The starting design is a 91-residue minibinder directed at the bacterial cell shape determination protein CcmA. It has no position on the target that can be assigned with confidence. All structures and binding effects described here are predicted by computation, and none was measured experimentally.

Target sequence: MFGNQNKEEKTEQPVNGGNTVNILGEGTSIEGDVKTDSDIRIDGNIKGTIDSQAKIVVGKSGKIEGDISCINADISGTITGELRVQEMLFLKSSAVIEGDITAIKLVVEAGAQFNGNCQMGTKEVRQSNESGSGKKEKQQGNASLKKEAS

Starting binder sequence: SDEYEFELEMVVIDKDTGRSMKVEIEVEVDDDEIDYEVEWDENKGDKLELEFELEKDENGRKLLVIDMILTLDGKNVKMKFRYWFEDDDDN

Predicted starting complex, target first:
Amino acid sequence: MFGNQNKEEKTEQPVNGGNTVNILGEGTSIEGDVKTDSDIRIDGNIKGTIDSQAKIVVGKSGKIEGDISCINADISGTITGELRVQEMLFLKSSAVIEGDITAIKLVVEAGAQFNGNCQMGTKEVRQSNESGSGKKEKQQGNASLKKEAS
Amino acid sequence: SDEYEFELEMVVIDKDTGRSMKVEIEVEVDDDEIDYEVEWDENKGDKLELEFELEKDENGRKLLVIDMILTLDGKNVKMKFRYWFEDDDDN
Repeated sequence: MFGNQNKEEKTEQPVNGGNTVNILGEGTSIEGDVKTDSDIRIDGNIKGTIDSQAKIVVGKSGKIEGDISCINADISGTITGELRVQEMLFLKSSAVIEGDITAIKLVVEAGAQFNGNCQMGTKEVRQSNESGSGKKEKQQGNASLKKEAS
Repeated sequence: SDEYEFELEMVVIDKDTGRSMKVEIEVEVDDDEIDYEVEWDENKGDKLELEFELEKDENGRKLLVIDMILTLDGKNVKMKFRYWFEDDDDN
């Protein structure tokens, strides 16, 4: 048996597979439920639910409509719907989120866009019963603030 | 009562410089009056602009819209937060 030019391109590396174990490429569309206990990278389109026991990475071309649950998320693509992250949600500069998000830690890169409801931690603070003075300062429901650090 | 409260805490980063900024925003809405408090981890040259708008949707449900523009090291973050008030009673 010739020892073979060991020149083996290592295409099979299961040991470090945490990063690229599951990849949905740009041409892929899924309608349904996706469940995994591993990291998953999404560069295609998904309509439905995604549940990962690890990290979800949505690439710039990724587009998800529906409900997402995971431990940590890095988002560079577009998400419409509900995104429940148990620990850290990281919105990269090209991220566009429309809908509801929940996370313990929200980290946002300059350029990211979010439009929707955001709930931090385990619970949103309930409306307190602190009543104002009862007098009014009728503003038409518009206000603006500009602050600069000195 | 017509008193509602919105609260947000986030960290904004610039990955090129490694700087980060913590931002905390609290908004109270009482009828059509908006009161707010904002705390942020400011450094010289950083800037925060907020606009608050109360809207109603076609069903009469109130919506608080918060437009935020934050500048960190000359880089902008633009966020638009939308918070729907829950109707206890279909007010």

Each round alters the parent, meaning the best design so far, and is judged against it. All changes are in the binder.

## Round 1

With E7I, K15M, N43I and K78Y, the modelled interaction gets weaker. Three charged residues and an asparagine, spread over strands 1 and 6 and the loops, give way to more hydrophobic ones. Neither version docks reliably, so contacts offer no explanation. The starting design remains the parent.

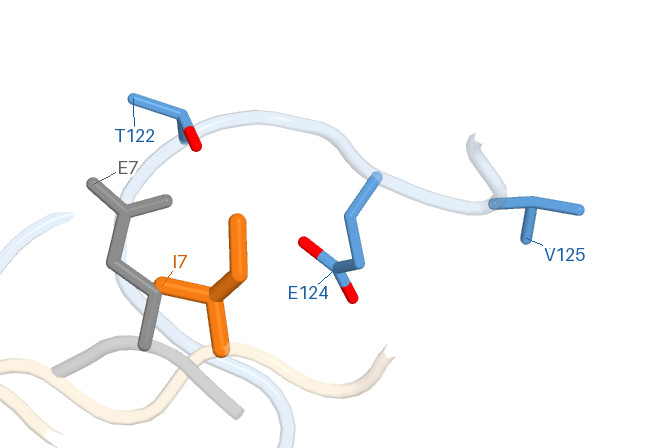
E7I near target T122, E124 and V125, with the old side chain in gray, the new one in orange and target residues in blue. The close-ups each come from a single predicted structure, whose polar contacts are dashed; a bond that most other predictions lack is treated as absent in the text.

## Round 2

R82S and Y83N, neighbours in strand 6, are predicted to boost binding. A defined pose emerges, in which S82 forms a backbone hydrogen bond with target G116 while N83 brushes target N117 and C118. Removing bulk may let the two strands approach, although the changes are not tested separately. Both are carried forward.

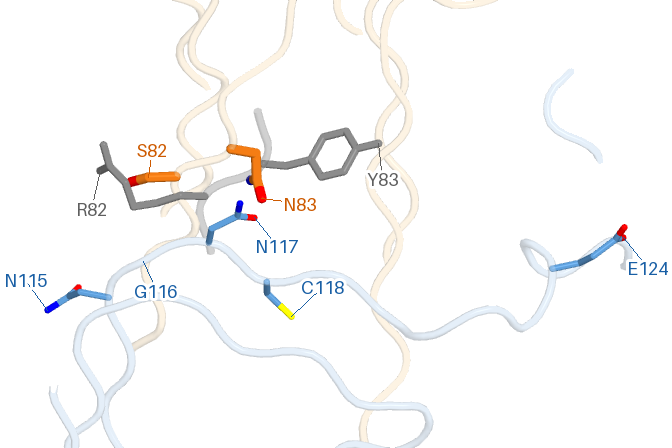
R82S and Y83N beside target N115, G116, N117 and C118.

## Round 3

Y36L and G45Y are expected to reduce affinity. In strand 3, the tyrosine rests against target E137, whereas the leucine meets target L145. Loop position 45 makes no lasting contact either way, and binder F6 gains one with target C118. These contacts do not explain the decline, though losing a flexible glycine could strain the loop. The parent is kept.

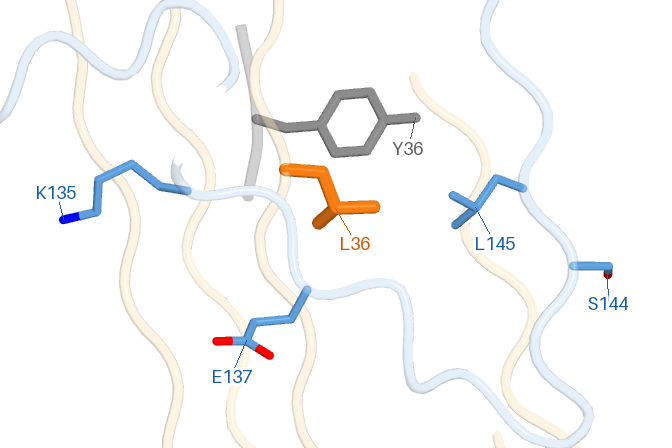
Y36L among target K135, E137, S144 and L145.

## Round 4

Introducing K15P and N76K makes the modelled interaction stronger. Loop residue K15 gives up a hydrogen bond to target S93 and contact with E109, and the proline settles against target A110. Position 76 in strand 6 keeps its backbone bond to target G111. As the pose shifts, binder D35 reaches target K135 and Y36 leaves target E137. Proline may usefully stiffen the loop, and the pair joins the parent.

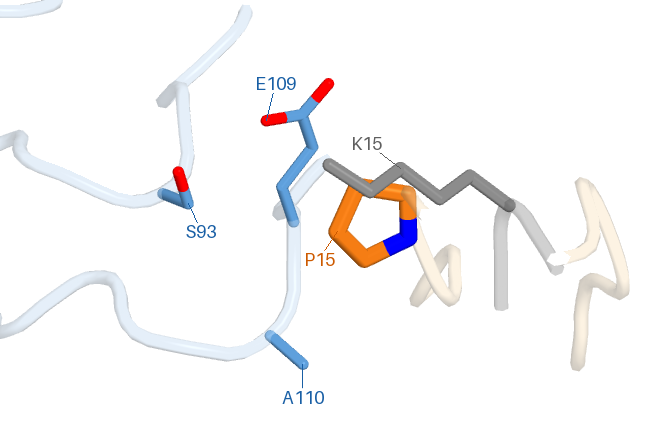
K15P with target S93, E109 and A110.

## Round 5

Together, L8M, E33N, E37T and N83H are predicted to diminish binding. In strand 3, N33 loses the glutamate's salt bridge to target K135, and T37 only grazes target K138, where E37 fitted closely. H83 drifts from target N117 and C118 toward E124, and in the shifted pose binder K76 loses its backbone bond to target G111. These losses seem to outweigh closer contacts of M8 with target M120 and M10 with target V108. The changes are dropped.

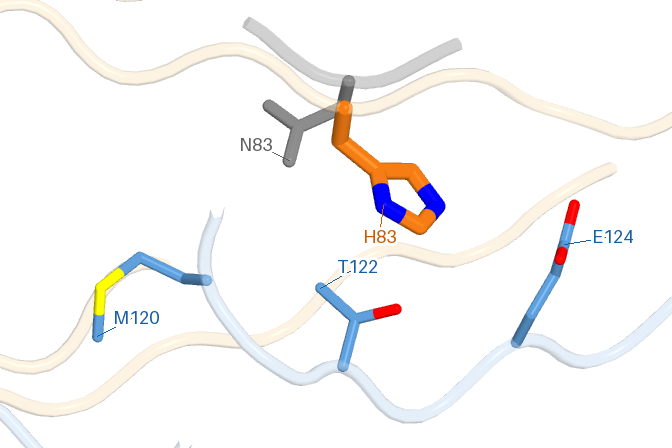
N83H near target M120, T122 and E124, with the old binder laid onto the new pose.

## Round 6

D46Q and F52E are expected to reduce affinity sharply. Neither loop residue D46 nor F52 in strand 4 has a steady target contact in the parent, yet the variant cannot be placed reliably. One possibility is that F52 supports the binder's own hydrophobic packing, which a charged glutamate would disrupt. The parent stands.

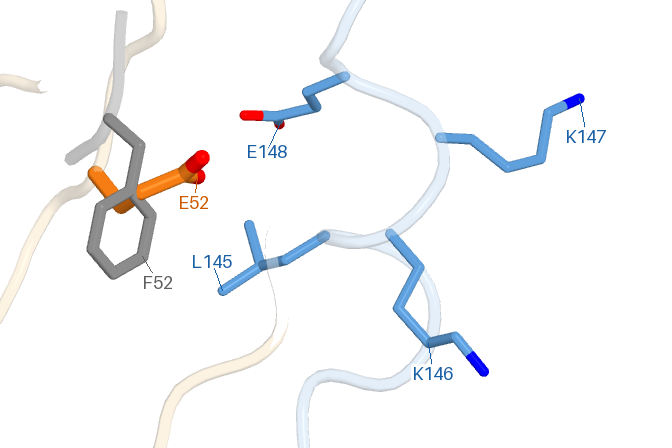
F52E alongside target L145, K146, K147 and E148.

## Round 7

The modelled interaction gets much weaker with E51W and N83H. In strand 4, tryptophan lies against target K146, which the glutamate only skims, while H83 lightly meets target C118 and M120 in place of N117 and C118. The pose moves, parting binder D35 from target K135 but bringing M10 against target V108 and giving K80 a backbone bond to target C118. The contacts hardly account for so large a fall, though removing an acid beside a lysine may contribute. Neither change is kept.

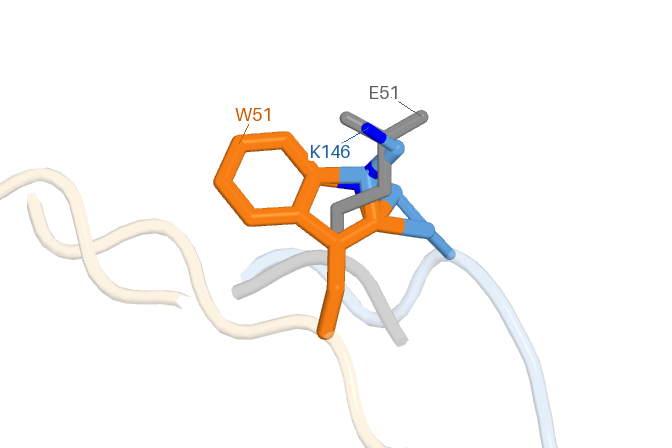
E51W next to target K146.

## Round 8

E9Q with L50R is predicted to diminish binding greatly. In the parent, E9 in strand 1 lies loosely by target L106 and M120, and L50 in strand 4 by target S144 and K146. The variant has no dependable pose. An arginine near a target lysine could be repelled, or could disturb the binder's fold. The parent is retained.

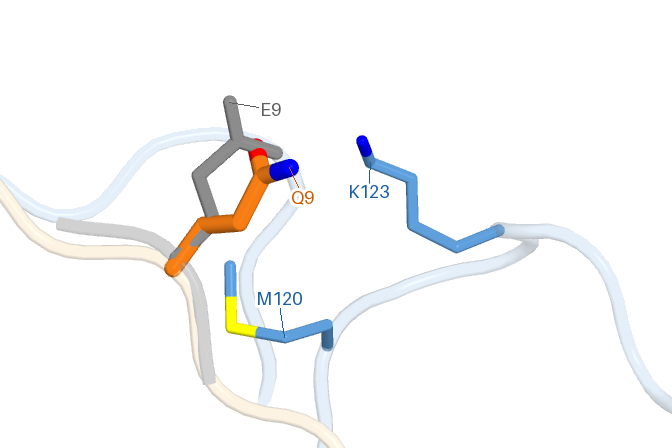
E9Q near target M120 and K123, with the variant laid onto the parent's pose.

## Round 9

For I13D and E51D, the expected result is a large reduction in affinity. I13 in strand 1 rests on target V107 and forms backbone bonds with target V108 and A110, whereas E51 only brushes target K146. After the changes, reliable docking is lost. Aspartate suits both β-strands and hydrophobic surfaces poorly, making I13D the likelier cause, though it is not isolated. Both are discarded.

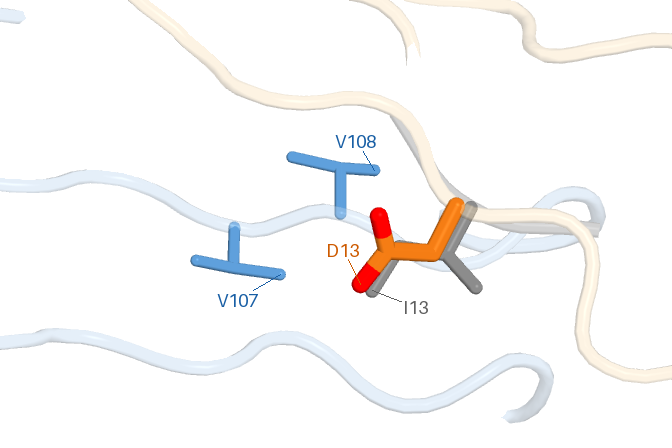
I13D beside target V107 and V108, with the variant laid onto the parent's pose.

## Round 10

The combination E9D, V11I, D35E and S82R is predicted to boost binding. In strand 1, I11 keeps the backbone bonds to target L106 and V108 and adds side-chain contact with V107. In strand 3, E35 trades contact with target K135 for salt bridges to K136 and K138. D9 remains loosely by target L106 and M120, and R82 retains the bond to target G116, so that bond does not require serine.

In the shifted pose, binder P15 also meets target E109, E24 pairs with target R126, and D32 bonds to the backbone of target G141. Better hydrophobic fit and charge pairing may both help. This variant becomes the parent.

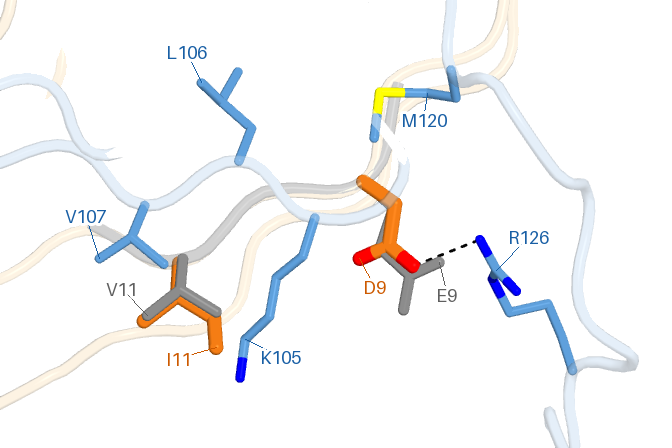
V11I and E9D near target K105, L106, V107 and M120, with the old binder laid onto the new pose.

## Round 11

I11K, I13V, L48I and E53A leave the modelled interaction weaker. Backbone bonds survive at positions 11, 13 and 48, and K11 still lies on target V107. However, V13 loses the isoleucine's contacts with target F90 and V107, and A53 in strand 4 loosens contact with target N142. Binder E24 also loses its salt bridge, while Y36 and N83 gain contacts with target A143 and N117, respectively. Poorer cover of the hydrophobic patch is a plausible cause, and the parent stays.

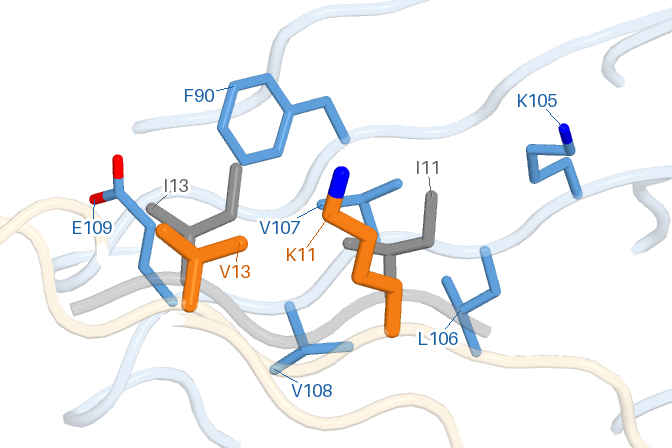
I13V and I11K against target F90, L106, V107 and V108.

## Round 12

With E7D and E33Q, predicted binding is essentially unchanged. The shorter D7 in strand 1 loses the salt bridge to target K123, and position 33 stays in light contact with target K138, Q139 and Q140. Binder E24 loses its pairing with target R126, and L54 its hydrogen bond to target N142. These interactions appear to count for little, and the parent is not replaced.

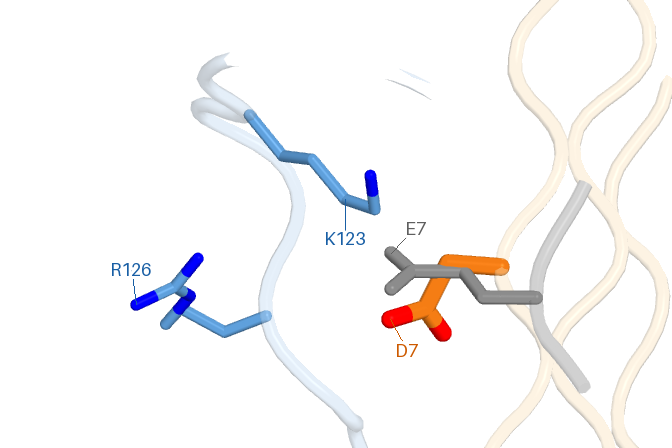
E7D with target K123 and R126.

## Round 13

A steep drop in affinity is expected from V12K and K47M. In the parent, V12 in strand 1 grazes target V108, and K47 in strand 4 lies against target E148. The variant finds no reliable placement. A charge in the hydrophobic stretch of strand 1 may be disruptive, as may removing a lysine beside a target acid. Neither change goes forward.

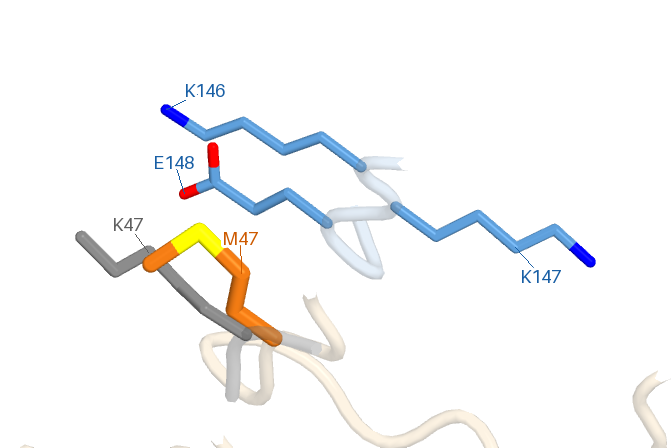
K47M near target K146, K147 and E148.

## Round 14

E7A and D32E are predicted to diminish binding. A7 loses the salt bridge to target K123 and only skims M120. Loop residue 32 gives up hydrogen bonds to target Q140 and G141 for a faint contact with L145. The pose shifts, separating binder I34, E35 and Y36 from target Q139, K138 and L145, respectively. Since round 12 tolerates losing the K123 bridge, the disturbance around strand 3 seems the likelier cause. The parent is unchanged.

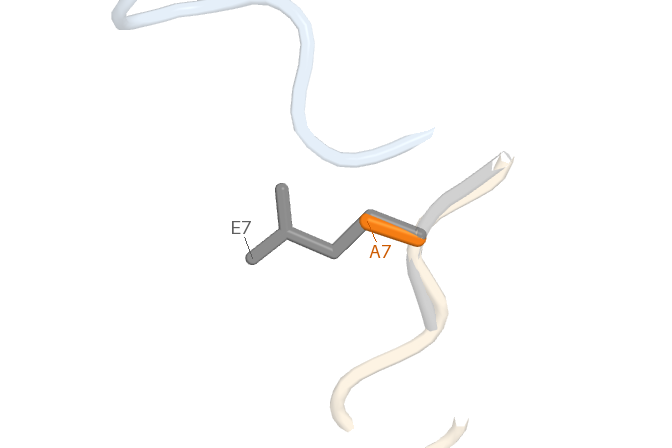
E7A, with the old binder laid onto the new pose and no target residue close enough to draw.

## Round 15

The modelled interaction gets stronger with I34L, D46A and D73N. In strand 3, position 34 exchanges a backbone bond to target Q139 for contact with target K147. In the loops, A46 loses the backbone bond to target A149, and position 73 stays clear of the target. Binder N83 closes on target N117, while E24, Y36 and E42 lose contact with target R126, E137 and A149, respectively. The contacts do not readily explain the gain, but all three changes are adopted.

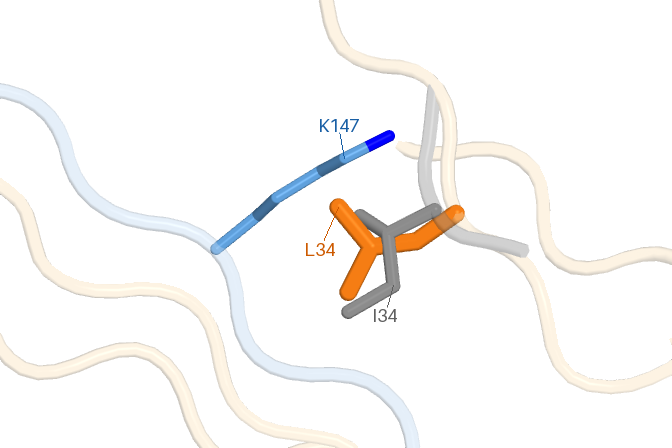
I34L beside target K147, with the old binder laid onto the new pose.

## Round 16

M10I, R82Q and F85Y are expected to reduce affinity. In strand 1, I10 keeps contact with target L106 and adds V108. In strand 6, Q82 keeps the backbone bond to target G116 and adds a hydrogen bond to N115, while position 85 has no stable contact in either form. The added contacts leave the decline unexplained, and the parent is kept.

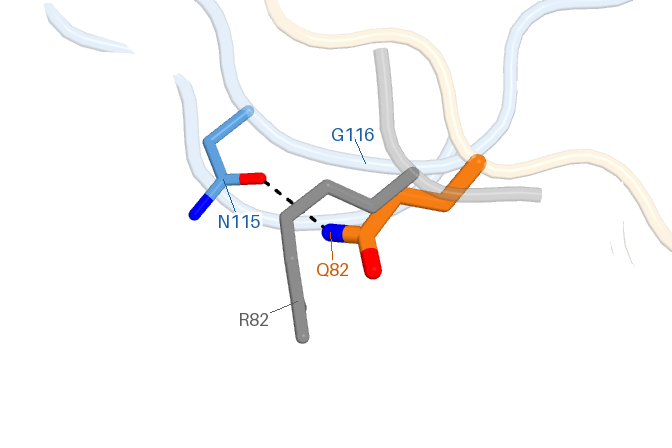
R82Q with target N115 and G116.

## Round 17

With V12Y, P15M, E35R and W40F, the modelled interaction becomes far weaker. The parent has P15 against target E109 and A110 and W40, in strand 3, against target G141, while V12 and E35 just reach target V108 and G132, respectively. The variant no longer docks convincingly. Crowding at position 12, a looser loop or a reversed charge near the target's lysine-rich tail could each contribute. The set is rejected.

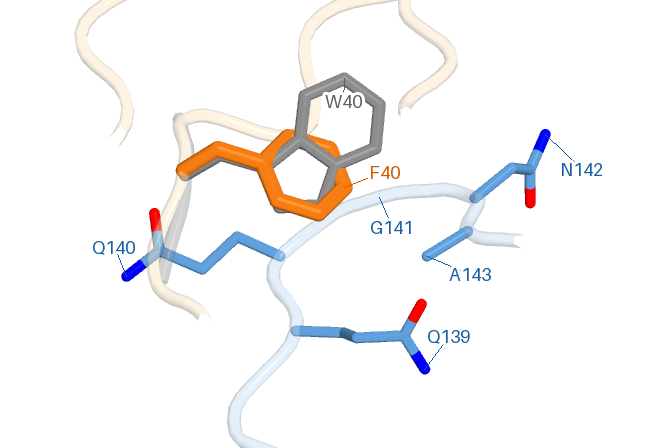
W40F near target Q140, G141 and N142, with the variant laid onto the parent's pose.

## Round 18

I11A and V77A are predicted to diminish binding. A11 retains its backbone bonds to target L106 and V108 and its contact with V107. In strand 6, V77 sits snugly on target V108 and A110, whereas A77 only skims the stretch from V108 to A112. Binder M10 gains contact with target V108, but the smaller side chains probably bury less hydrophobic surface. The parent is retained.

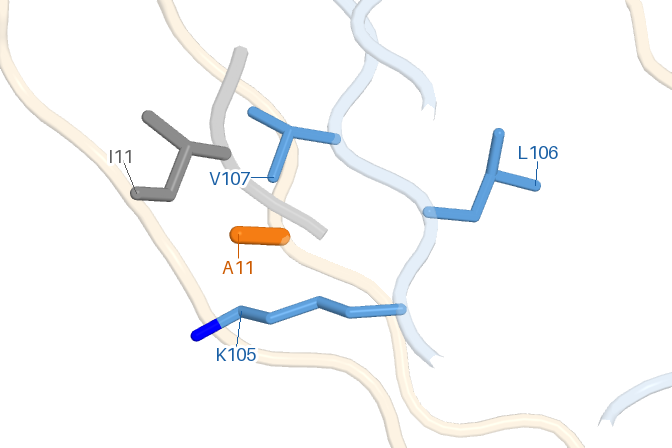
I11A beside target K105, L106 and V107.

## What the target wants from a binder

The best design is that of round 15, with a confidently modelled interface and far stronger predicted binding than the start. It carries E9D, V11I, K15P, I34L, D35E, D46A, D73N, N76K and Y83N, with position 82 back to arginine.

Final binder sequence: SDEYEFELDMIVIDPDTGRSMKVEIEVEVDDDELEYEVEWDENKGAKLELEFELEKDENGRKLLVIDMILTLNGKKVKMKFRNWFEDDDDN

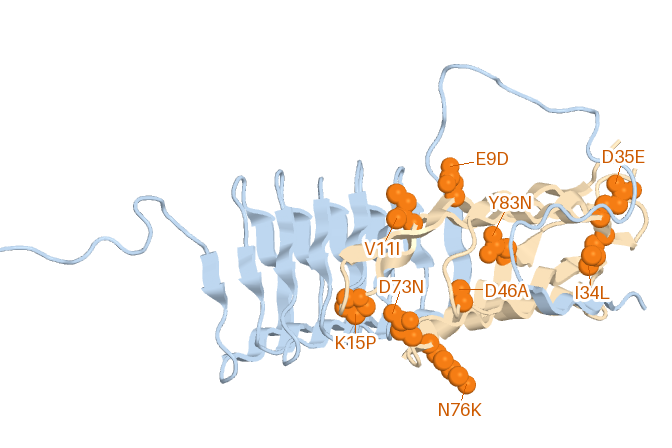
The final complex, with the target in pale blue, the binder in pale orange and side chains that differ from the start as orange spheres.

The predictions favor a binder that pairs its strands with the target's backbone. Binder I11 and I13 bond along target L106 to A110, and binder K76, K78, K80 and R82 along target G111 to G116. Binder L48, F52 and L54 bond with the target's tail between N142 and E148, although contacts there vary between designs and are less certain.

Around these bonds, the favored side chains are mostly hydrophobic and substantial. Binder M10 covers target L106, and isoleucines at 11 and 13 cover target V107, with I13 also reaching F90. Binder V77, M79 and F81 spread over target V108, A110, F114 and C118. Against the tail, binder L34 meets target K147, Y36 and L50 meet L145, and W40 meets G141. Proline suits position 15 beside target E109 and A110, a small polar asparagine suits position 83 beside target N117, and glutamate suits position 51 beside target K146.

Because changes are always tested in groups, the individual warnings are inferences. The predictions disfavor charges at binder positions 11 to 13, 50 and 52, smaller side chains at 11, 13 and 77, and rings at 83. They also suggest that an extra contact or a peripheral salt bridge matters less than preserving the paired strands and the hydrophobic fit around them.